# Changing an antibody Fv against a methylated-DNA–[protein]-cysteine S-methyltransferase

The starting design is an antibody Fv set against a largely helical face of a methylated-DNA–[protein]-cysteine S-methyltransferase from Pseudomonadota. All structures and outcomes here are computed, not measured, and real binding may differ.

Target: MTARRSAHRIEENPAIQAIWDVVAQIPAGTVSTYGDVARAAGLPGRARQAGYALKHTPDGLHLPWHRVVGAGGKIVFPPGSSAFREQARRLRAEGVKVENGRVPRSALRLERLRGD

Starting design: VH: EVQLQQSGPELVQPGASVKISCKTSGYTFTADLMHWVKQSHGKSLEWIGGIYPYDGKTSYKQSFKDKATLTVDKSSSTAYMELNSLTSEDSAVYYCATQKLNYWGQGTLVTVSA VL: DILLTQSPAILSVSPGERVSFSCRASQSIYRLLHWFQQRINGSPRLLIEYASTLRSGIPSRFSGSGSGTDFTLTINSVESEDIADYYCQQMKSKPLTFGSGTKLEIK

In silico complex, binder last:
Amino acid sequence: MTARRSAHRIEENPAIQAIWDVVAQIPAGTVSTYGDVARAAGLPGRARQAGYALKHTPDGLHLPWHRVVGAGGKIVFPPGSSAFREQARRLRAEGVKVENGRVPRSALRLERLRGD
Amino acid sequence: EVQLQQSGPELVQPGASVKISCKTSGYTFTADLMHWVKQSHGKSLEWIGGIYPYDGKTSYKQSFKDKATLTVDKSSSTAYMELNSLTSEDSAVYYCATQKLNYWGQGTLVTVSA
Amino acid sequence: DILLTQSPAILSVSPGERVSFSCRASQSIYRLLHWFQQRINGSPRLLIEYASTLRSGIPSRFSGSGSGTDFTLTINSVESEDIADYYCQQMKSKPLTFGSGTKLEIK
Repeated sequence: MTARRSAHRIEENPAIQAIWDVVAQIPAGTVSTYGDVARAAGLPGRARQAGYALKHTPDGLHLPWHRVVGAGGKIVFPPGSSAFREQARRLRAEGVKVENGRVPRSALRLERLRGD
Repeated sequence: EVQLQQSGPELVQPGASVKISCKTSGYTFTADLMHWVKQSHGKSLEWIGGIYPYDGKTSYKQSFKDKATLTVDKSSSTAYMELNSLTSEDSAVYYCATQKLNYWGQGTLVTVSA
Repeated sequence: DILLTQSPAILSVSPGERVSFSCRASQSIYRLLHWFQQRINGSPRLLIEYASTLRSGIPSRFSGSGSGTDFTLTINSVESEDIADYYCQQMKSKPLTFGSGTKLEIK
């Protein structure tokens, strides 16, 4: 009740913080999907909430947001947008190919993201 | 194994500059922000700034913007910090550290002698 | 800048005792707080990330708790190798900041 009715309480929600922790653990050169991030954070089926959490990342927290992609390895930002170019640039810096707005299946690691 | 190997201690005169190196191995240098941290004798740690090696973009604590310059050499996987116009207040141990702050260099002692 | 206030400055305990280190933030930092150990002449060593997540390879006698502004590092049974300075550090806002530290001494 209370968490859904307050923007402050949403930002302090343990679910949001769990998503940040999961994303922080994604290794360089690999990616995970929004759905897999949410599932690893204990929130199966809540891919939109993972997207929300990444949109609200605090200034001092250097999360590897670029390692989170849509289903099938799709970069979800509009092609040609600054966000699209920045994500592709960061992924390429880590040795991940980005072609036709997608990363290859070999970069889509479904490894254990929790506790590692 | 991730390693951050810093250059050796520096004894310098006031007004001089010093350039500290941090050579890295065991991880993808361009993928991780490199932090630089100051620790004066008997005092806490103070964040200086960070640099993304891929594009050289930097951020600095305001008090260090005119004191420190962070650079990288991607071909050698080495980060650098240059400290200019040294005074006794700059005497400290300086560390480089990886983005998650989980790997640290051994520290570089800078002593500014009158 | 987010100020982190650590208390006390010095903790002096006997081996086997439980000890707790306090860190208070000047504003809410959620759970974005790390704890470091620094032995004499050593580099900082990350113990706890995100207030409560124990780093791999750190003994289980270390634990962390708290959120918002008040955080605690606990050693359930202090050992002589735990003699060190302990620092908290926040990851919410730039500039990143550290607490002033708490020195642990063993009687």

H: marks the binder's heavy chain and L: its light chain, each numbered sequentially. Residues without a prefix belong to the target.

The light chain covers the helix bearing Trp20 and the Pro58–His62 loop, where L:Met91 and L:Lys92 make backbone hydrogen bonds. The heavy chain meets His62 and the helix bearing Ala93. Each round alters the parent sequence, meaning the best design so far.

## Round 1: H:Ala31Leu and L:Met91Gln

Problem: H:Ala31 rests on Glu94, and L:Met91 bonds backbone to backbone with Leu61. Do H:Ala31Leu and L:Met91Gln improve predicted binding?

Solution: No, they make it worse. H:Leu31 still meets Glu94, but L:Gln91 touches Leu61 without the hydrogen bond, a loss that may loosen the hold on the loop.

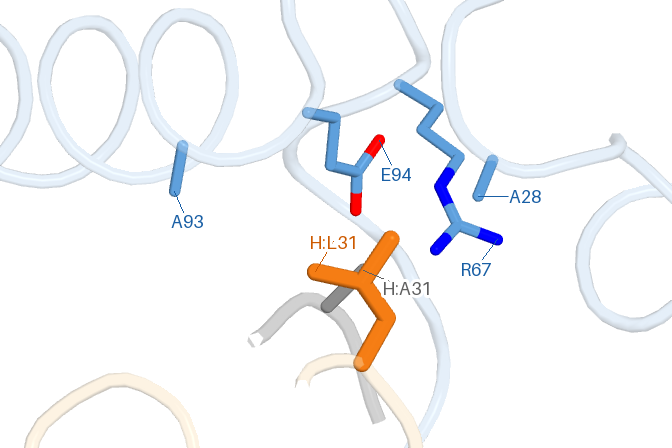
H:Ala31Leu near Arg67 and Glu94, with the old side chain gray, the new one orange and target residues blue. In every panel, a dashed line is a polar contact in that particular model; the discussion ignores those that don't recur across predictions.

## Round 2: L:Ser28Asn and L:Tyr30Asp

Problem: L:Ser28 grazes Glu12, while L:Tyr30 lies against Glu12 and Trp20. Should I expect L:Ser28Asn and L:Tyr30Asp to leave binding intact?

Solution: No, expect it to be far worse. No reliable pose emerges. Aspartate removes an aromatic surface and brings negative charge toward a glutamate, a plausible cause.

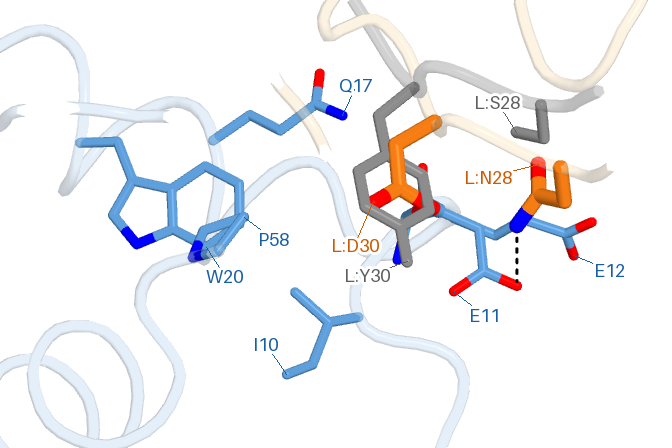
L:Tyr30Asp and L:Ser28Asn with Glu11, Glu12 and Trp20.

## Round 3: H:Thr30Ile and H:Tyr54Ala

Problem: H:Thr30 brushes Ala93, and H:Tyr54 leans on Arg89 and Ala93. Sort H:Thr30Ile with H:Tyr54Ala by prediction: stronger, weaker or no change.

Solution: Essentially no change. H:Ile30 settles against Ala93, H:Ala54 hardly reaches it, and L:Met91 gains packing with Leu61. Gains and losses may cancel.

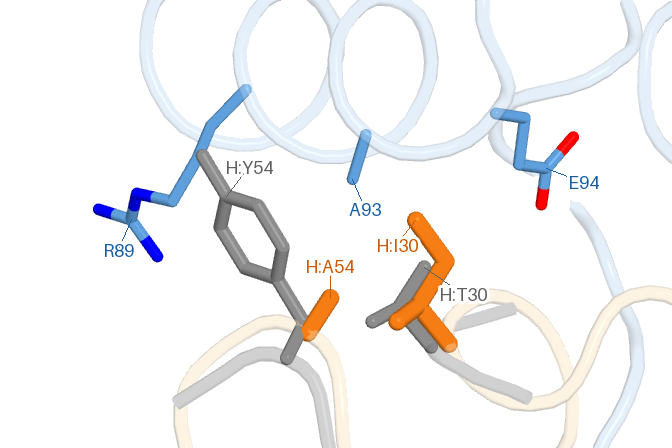
H:Tyr54Ala and H:Thr30Ile beside Arg89, Ala93 and Glu94.

## Round 4: H:Thr28Ile and H:Thr30Ile

Problem: H:Thr28 has no lasting target contact, and H:Thr30 brushes Ala93. Explain briefly how H:Thr28Ile and H:Thr30Ile affect modelled binding.

Solution: They boost it, and both enter the parent sequence. H:Ile28 reaches Ala28, H:Ile30 covers Ala93, and H:Tyr52 now meets His62. The longer nonpolar side chains probably suit the alanines' methyl groups.

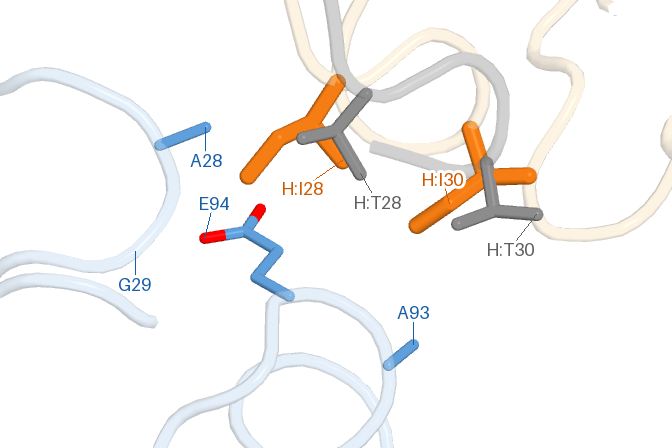
H:Thr28Ile and H:Thr30Ile near Ala28 and Ala93.

## Round 5: H:Tyr54Ile and L:Leu32Trp

Problem: H:Tyr54 now lies on Arg90 and Ala93, and L:Leu32 nestles among Trp20, Pro58 and Leu61. What is the expected outcome of H:Tyr54Ile and L:Leu32Trp?

Solution: Probably much weaker binding. H:Ile54 keeps those contacts and adds Arg89, but L:Trp32 trades Pro58 for Gln17. L:Tyr30 leaves Trp20, and H:Ala31 loses a backbone bond to Arg67. Tryptophan may be too bulky for its niche.

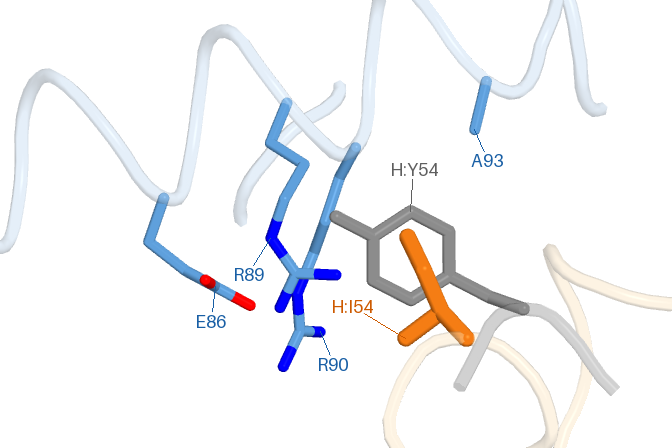
H:Tyr54Ile against Glu86, Arg89, Arg90 and Ala93.

## Round 6: H:Tyr52Met and L:Lys92His

Problem: H:Tyr52 touches His62, and the L:Lys92 backbone bonds to Asp59 and Gly60. Can you tell me whether predicted binding gets worse or better with H:Tyr52Met and L:Lys92His?

Solution: Much worse, most likely. The complex cannot be placed with confidence. Both positions border the same target loop, so either change could disturb its recognition.

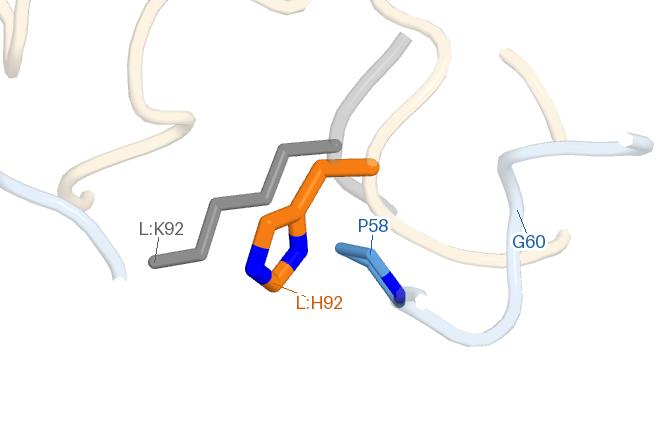
L:Lys92His beside Pro58 and Gly60.

## Round 7: L:Tyr30Pro and L:Ser93Thr

Problem: L:Tyr30 spans Glu11, Gln17 and Trp20, while L:Ser93 skims Asp59 and Gly60. Do L:Tyr30Pro and L:Ser93Thr improve modelled binding?

Solution: No, they make it far worse. L:Thr93 behaves like the serine, but L:Pro30 touches Glu11, Glu12 and Gln17 and misses Trp20. A new salt bridge from L:Lys92 to Glu11 apparently cannot replace that aromatic contact.

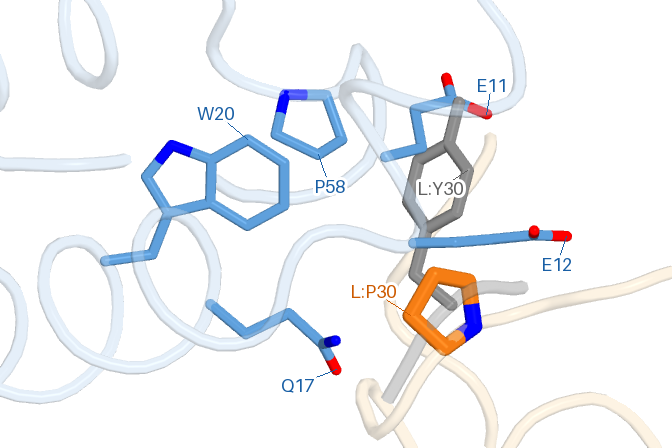
L:Tyr30Pro with Glu11, Gln17 and Trp20.

## Round 8: L:Tyr50Asn and L:Ser56Leu

Problem: L:Tyr50 presses on Asp21, and L:Ser56 has no regular partner. Should I expect L:Tyr50Asn and L:Ser56Leu to leave binding intact?

Solution: No, expect a change for the better, and both are carried forward. L:Asn50 hydrogen-bonds to Asp21, and its compact amide may suit the carboxylate better than a ring does. L:Leu56 finds no partner, so contacts cannot explain any part it plays.

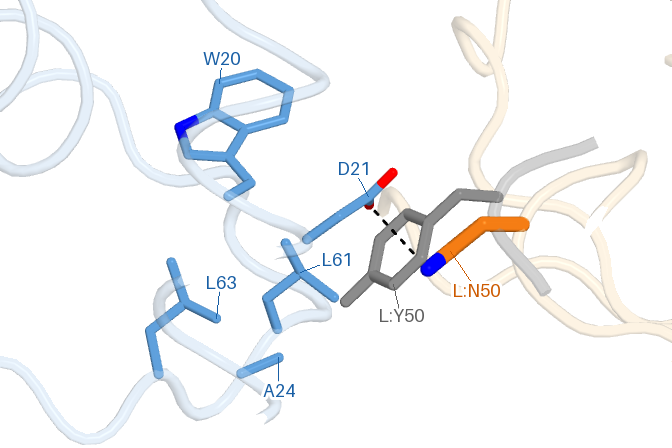
L:Tyr50Asn near Trp20, Asp21 and Ala24.

## Round 9: H:Lys100Arg and L:Tyr30Asp

Problem: H:Lys100 hydrogen-bonds to Gln25, and L:Tyr30 covers Ile10, Glu11, Gln17, Trp20 and Pro58. Sort H:Lys100Arg with L:Tyr30Asp by prediction: stronger, weaker or no change.

Solution: Much weaker. H:Arg100 loses the bond, and L:Asp30 retains only Glu11 and Gln17. As in round 2, the missing ring and an acid beside an acid are likely culprits, though arginine may contribute.

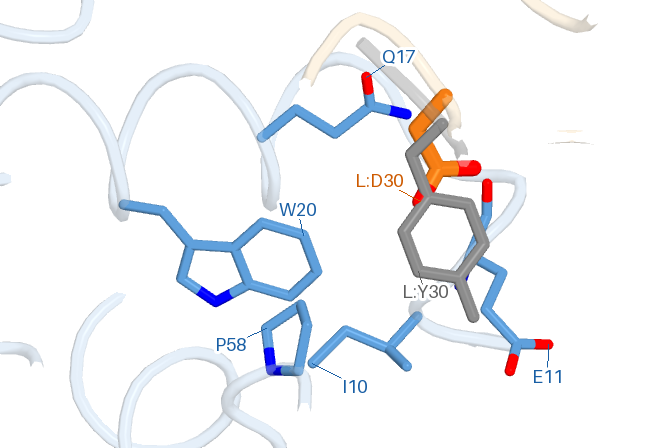
L:Tyr30Asp among Ile10, Glu11, Gln17, Trp20 and Pro58.

## Round 10: H:Tyr52Asp and L:Leu32Phe

Problem: H:Tyr52 rests on His62, and L:Leu32 contacts Trp20, Pro58 and Leu61. Explain briefly how H:Tyr52Asp and L:Leu32Phe affect predicted binding.

Solution: They erode it sharply. H:Asp52 gives up His62, although it and H:Asp55 form salt bridges with Arg90. L:Phe32 loses Pro58, and L:Tyr30 leaves Ile10 and Trp20. The echo of round 5 suggests that a ring at L:32 crowds its neighbor.

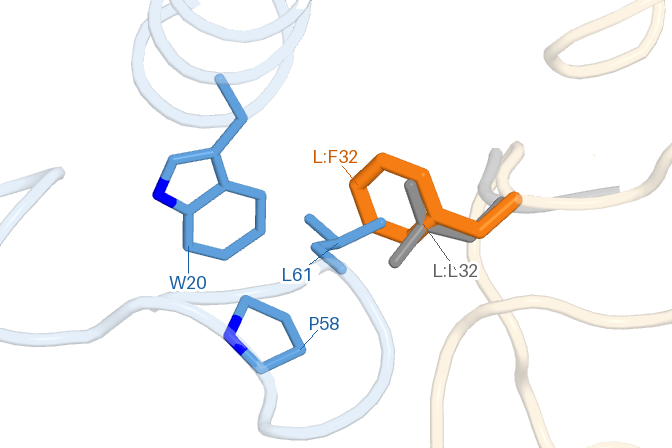
L:Leu32Phe with Trp20, Pro58 and Leu61.

## Round 11: H:Ile28Val and L:Asn50Val

Problem: H:Ile28 sits on Ala28, and L:Asn50 bonds to Asp21. What is the expected outcome of H:Ile28Val and L:Asn50Val?

Solution: Probably greatly diminished binding. H:Val28 still reaches Ala28, but L:Val50 cannot offer Asp21 a side-chain hydrogen bond, which may be the main cost. The bonds from H:Ala31 to Arg67 and H:Tyr54 to Glu86 also disappear.

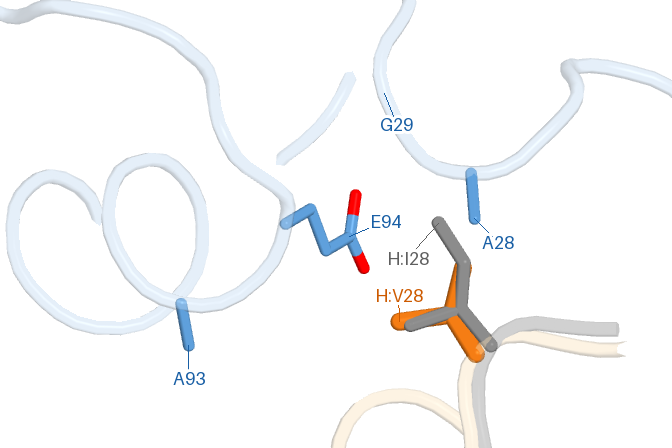
H:Ile28Val near Ala28 and Gly29.

## Round 12: H:Ala31Gly and H:Tyr54Phe

Problem: H:Ala31 touches Glu94 and bonds through its backbone to Arg67. H:Tyr54 bonds to Glu86 and lies on Arg90 and Ala93. Can you tell me whether modelled binding gets worse or better with H:Ala31Gly and H:Tyr54Phe?

Solution: Better, most likely, and both join the parent sequence. H:Gly31 keeps the Arg67 bond, while H:Asp32 gains a salt bridge to that arginine. H:Phe54 drops Glu86 but adds Arg89, and H:Tyr52 reaches Arg90. Trimming a methyl and a hydroxyl may allow a closer fit, outweighing the new proximity of like-charged H:Asp55 and Glu86.

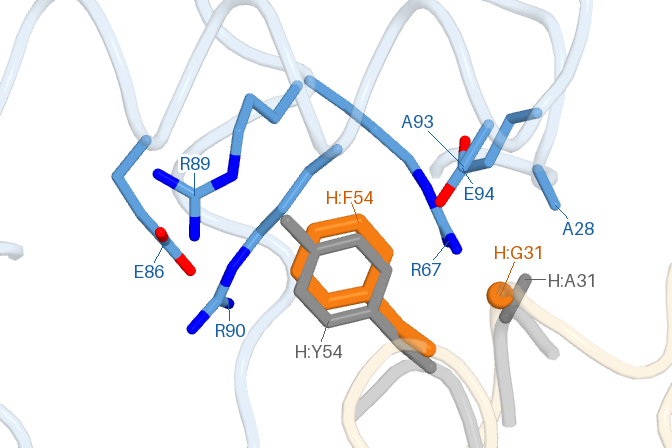
H:Tyr54Phe and H:Ala31Gly with Arg67, Glu86, Arg89, Arg90 and Ala93.

## Round 13: L:Ile29Val and L:Arg55Gln

Problem: L:Ile29 has no steady partner, and L:Arg55 forms a salt bridge with Asp116. Do L:Ile29Val and L:Arg55Gln improve predicted binding?

Solution: No, they are roughly neutral, so the parent sequence stands. Neither new residue keeps contact with the target. The lost bridge, at the end of the target chain, seems to be worth little.

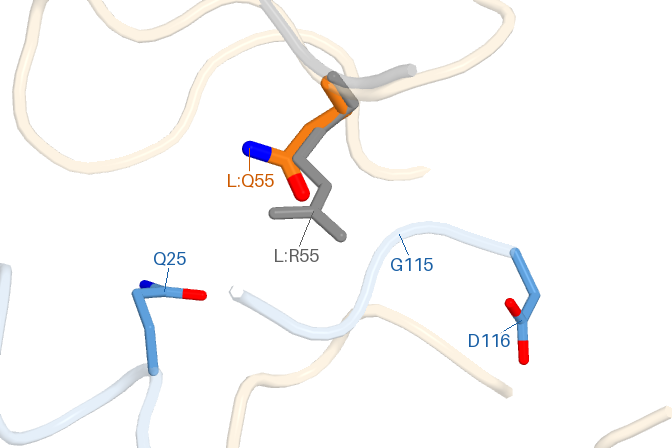
L:Arg55Gln near Gln25, Gly115 and Asp116.

## Round 14: H:Ile30Pro and L:Arg31Tyr

Problem: H:Ile30 covers Ala93, and L:Arg31 hydrogen-bonds to Gln17 through both backbone and side chain. Should I expect H:Ile30Pro and L:Arg31Tyr to leave binding intact?

Solution: No, expect a change for the worse. H:Pro30 only grazes Ala93. L:Tyr31 still touches Gln17 but bonds only to its backbone, and H:Lys100 loses Gln25. These losses probably add up.

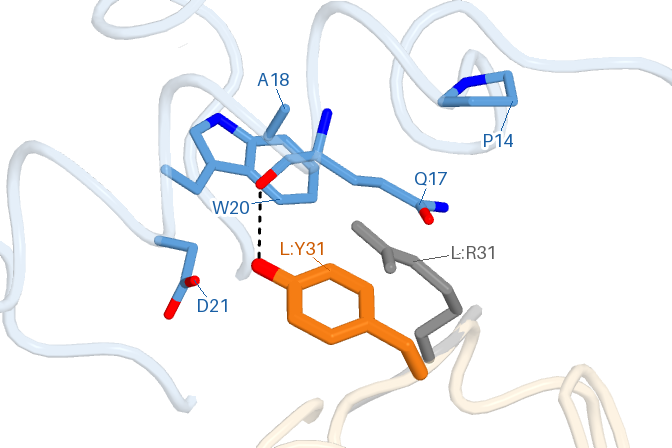
L:Arg31Tyr beside Pro14, Gln17 and Asp21.

## Round 15: L:Arg55Ile and L:Ser93Pro

Problem: L:Arg55 pairs with Asp116, and L:Ser93 skims Asp59 and Gly60. Sort L:Arg55Ile with L:Ser93Pro by prediction: stronger, weaker or no change.

Solution: Much weaker. L:Ile55 loses the bridge, L:Pro93 just brushes Leu61, and the backbones of L:Lys92 and L:Lys94 both release Asp59. Since round 13 tolerated losing the bridge, proline reshaping the loop is the likelier cause.

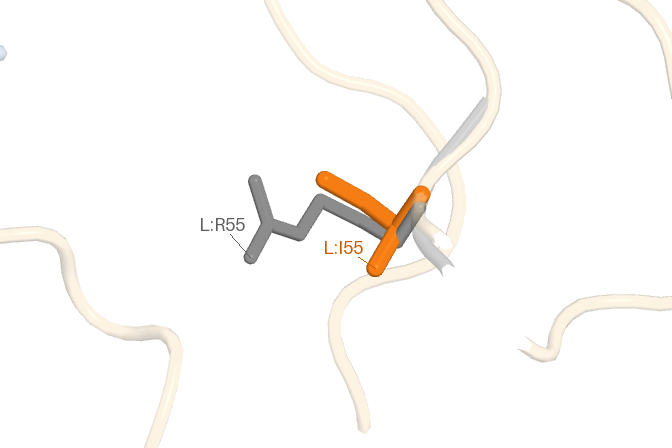
L:Arg55Ile, with the old binder laid onto the new pose and no target residue close enough to draw.

## Round 16: H:Tyr52Arg and H:Phe54Arg

Problem: H:Tyr52 lies on His62 and Arg90, and H:Phe54 on Arg89, Arg90 and Ala93. Explain briefly how H:Tyr52Arg and H:Phe54Arg affect computed binding.

Solution: They erode it severely, leaving no dependable pose. Positive charges replace rings next to the target's own arginines, so repulsion and lost packing are both plausible.

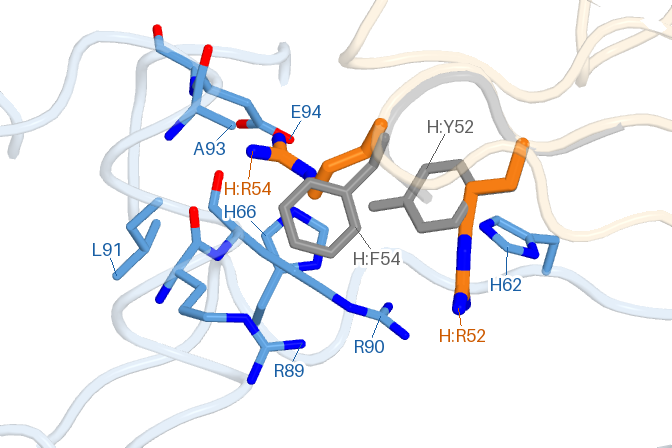
H:Phe54Arg and H:Tyr52Arg, laid onto the earlier design's pose near His62, Arg89 and Arg90.

## The resulting design

The best design comes from round 12 and carries H:Thr28Ile, H:Thr30Ile, H:Ala31Gly, H:Tyr54Phe, L:Tyr50Asn and L:Ser56Leu. It is predicted to bind far better than the start, with a confidently modelled interface.

Final design: VH: EVQLQQSGPELVQPGASVKISCKTSGYIFIGDLMHWVKQSHGKSLEWIGGIYPFDGKTSYKQSFKDKATLTVDKSSSTAYMELNSLTSEDSAVYYCATQKLNYWGQGTLVTVSA VL: DILLTQSPAILSVSPGERVSFSCRASQSIYRLLHWFQQRINGSPRLLIENASTLRLGIPSRFSGSGSGTDFTLTINSVESEDIADYYCQQMKSKPLTFGSGTKLEIK

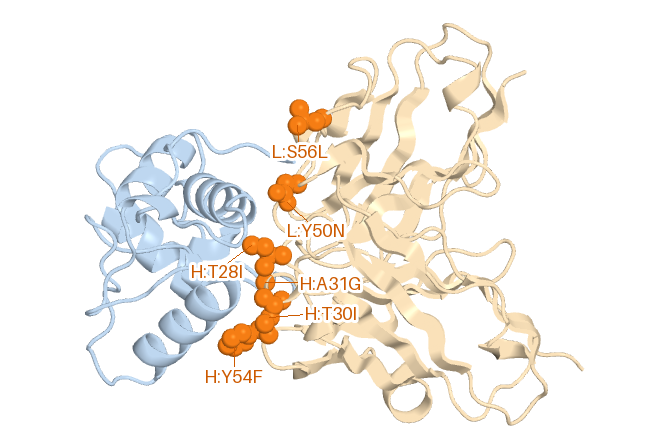
The whole final complex, with the target pale blue, the binder pale orange and side chains that differ from the start as orange spheres.

## What this target wants

Changes came in pairs, so individual preferences are inferences. Around Trp20, the predictions favor an aromatic ring at L:30 beside a modestly sized leucine at L:32. They also favor hydrogen-bonding side chains: L:Arg31 for Gln17, L:Asn50 for Asp21 and H:Lys100 for Gln25. The Asp59–Leu61 stretch is held largely by the backbone of L:91, L:92 and L:94, whose shape appears worth preserving.

On the heavy chain, they favor nonpolar side chains at H:28 and H:30 against Ala28 and Ala93, and glycine at H:31 with H:Asp32 facing Arg67. Tyrosine at H:52 suits His62 and Arg90, and phenylalanine at H:54 suits the Arg89–Ala93 surface, although a design with alanine there held level.

The predictions argue against aspartate or proline at L:30, rings at L:32, valine at L:50, proline at L:93 or H:30, replacing H:Tyr52, and placing arginines opposite Arg89 and Arg90. An extra salt bridge does not appear to compensate for lost packing around Trp20.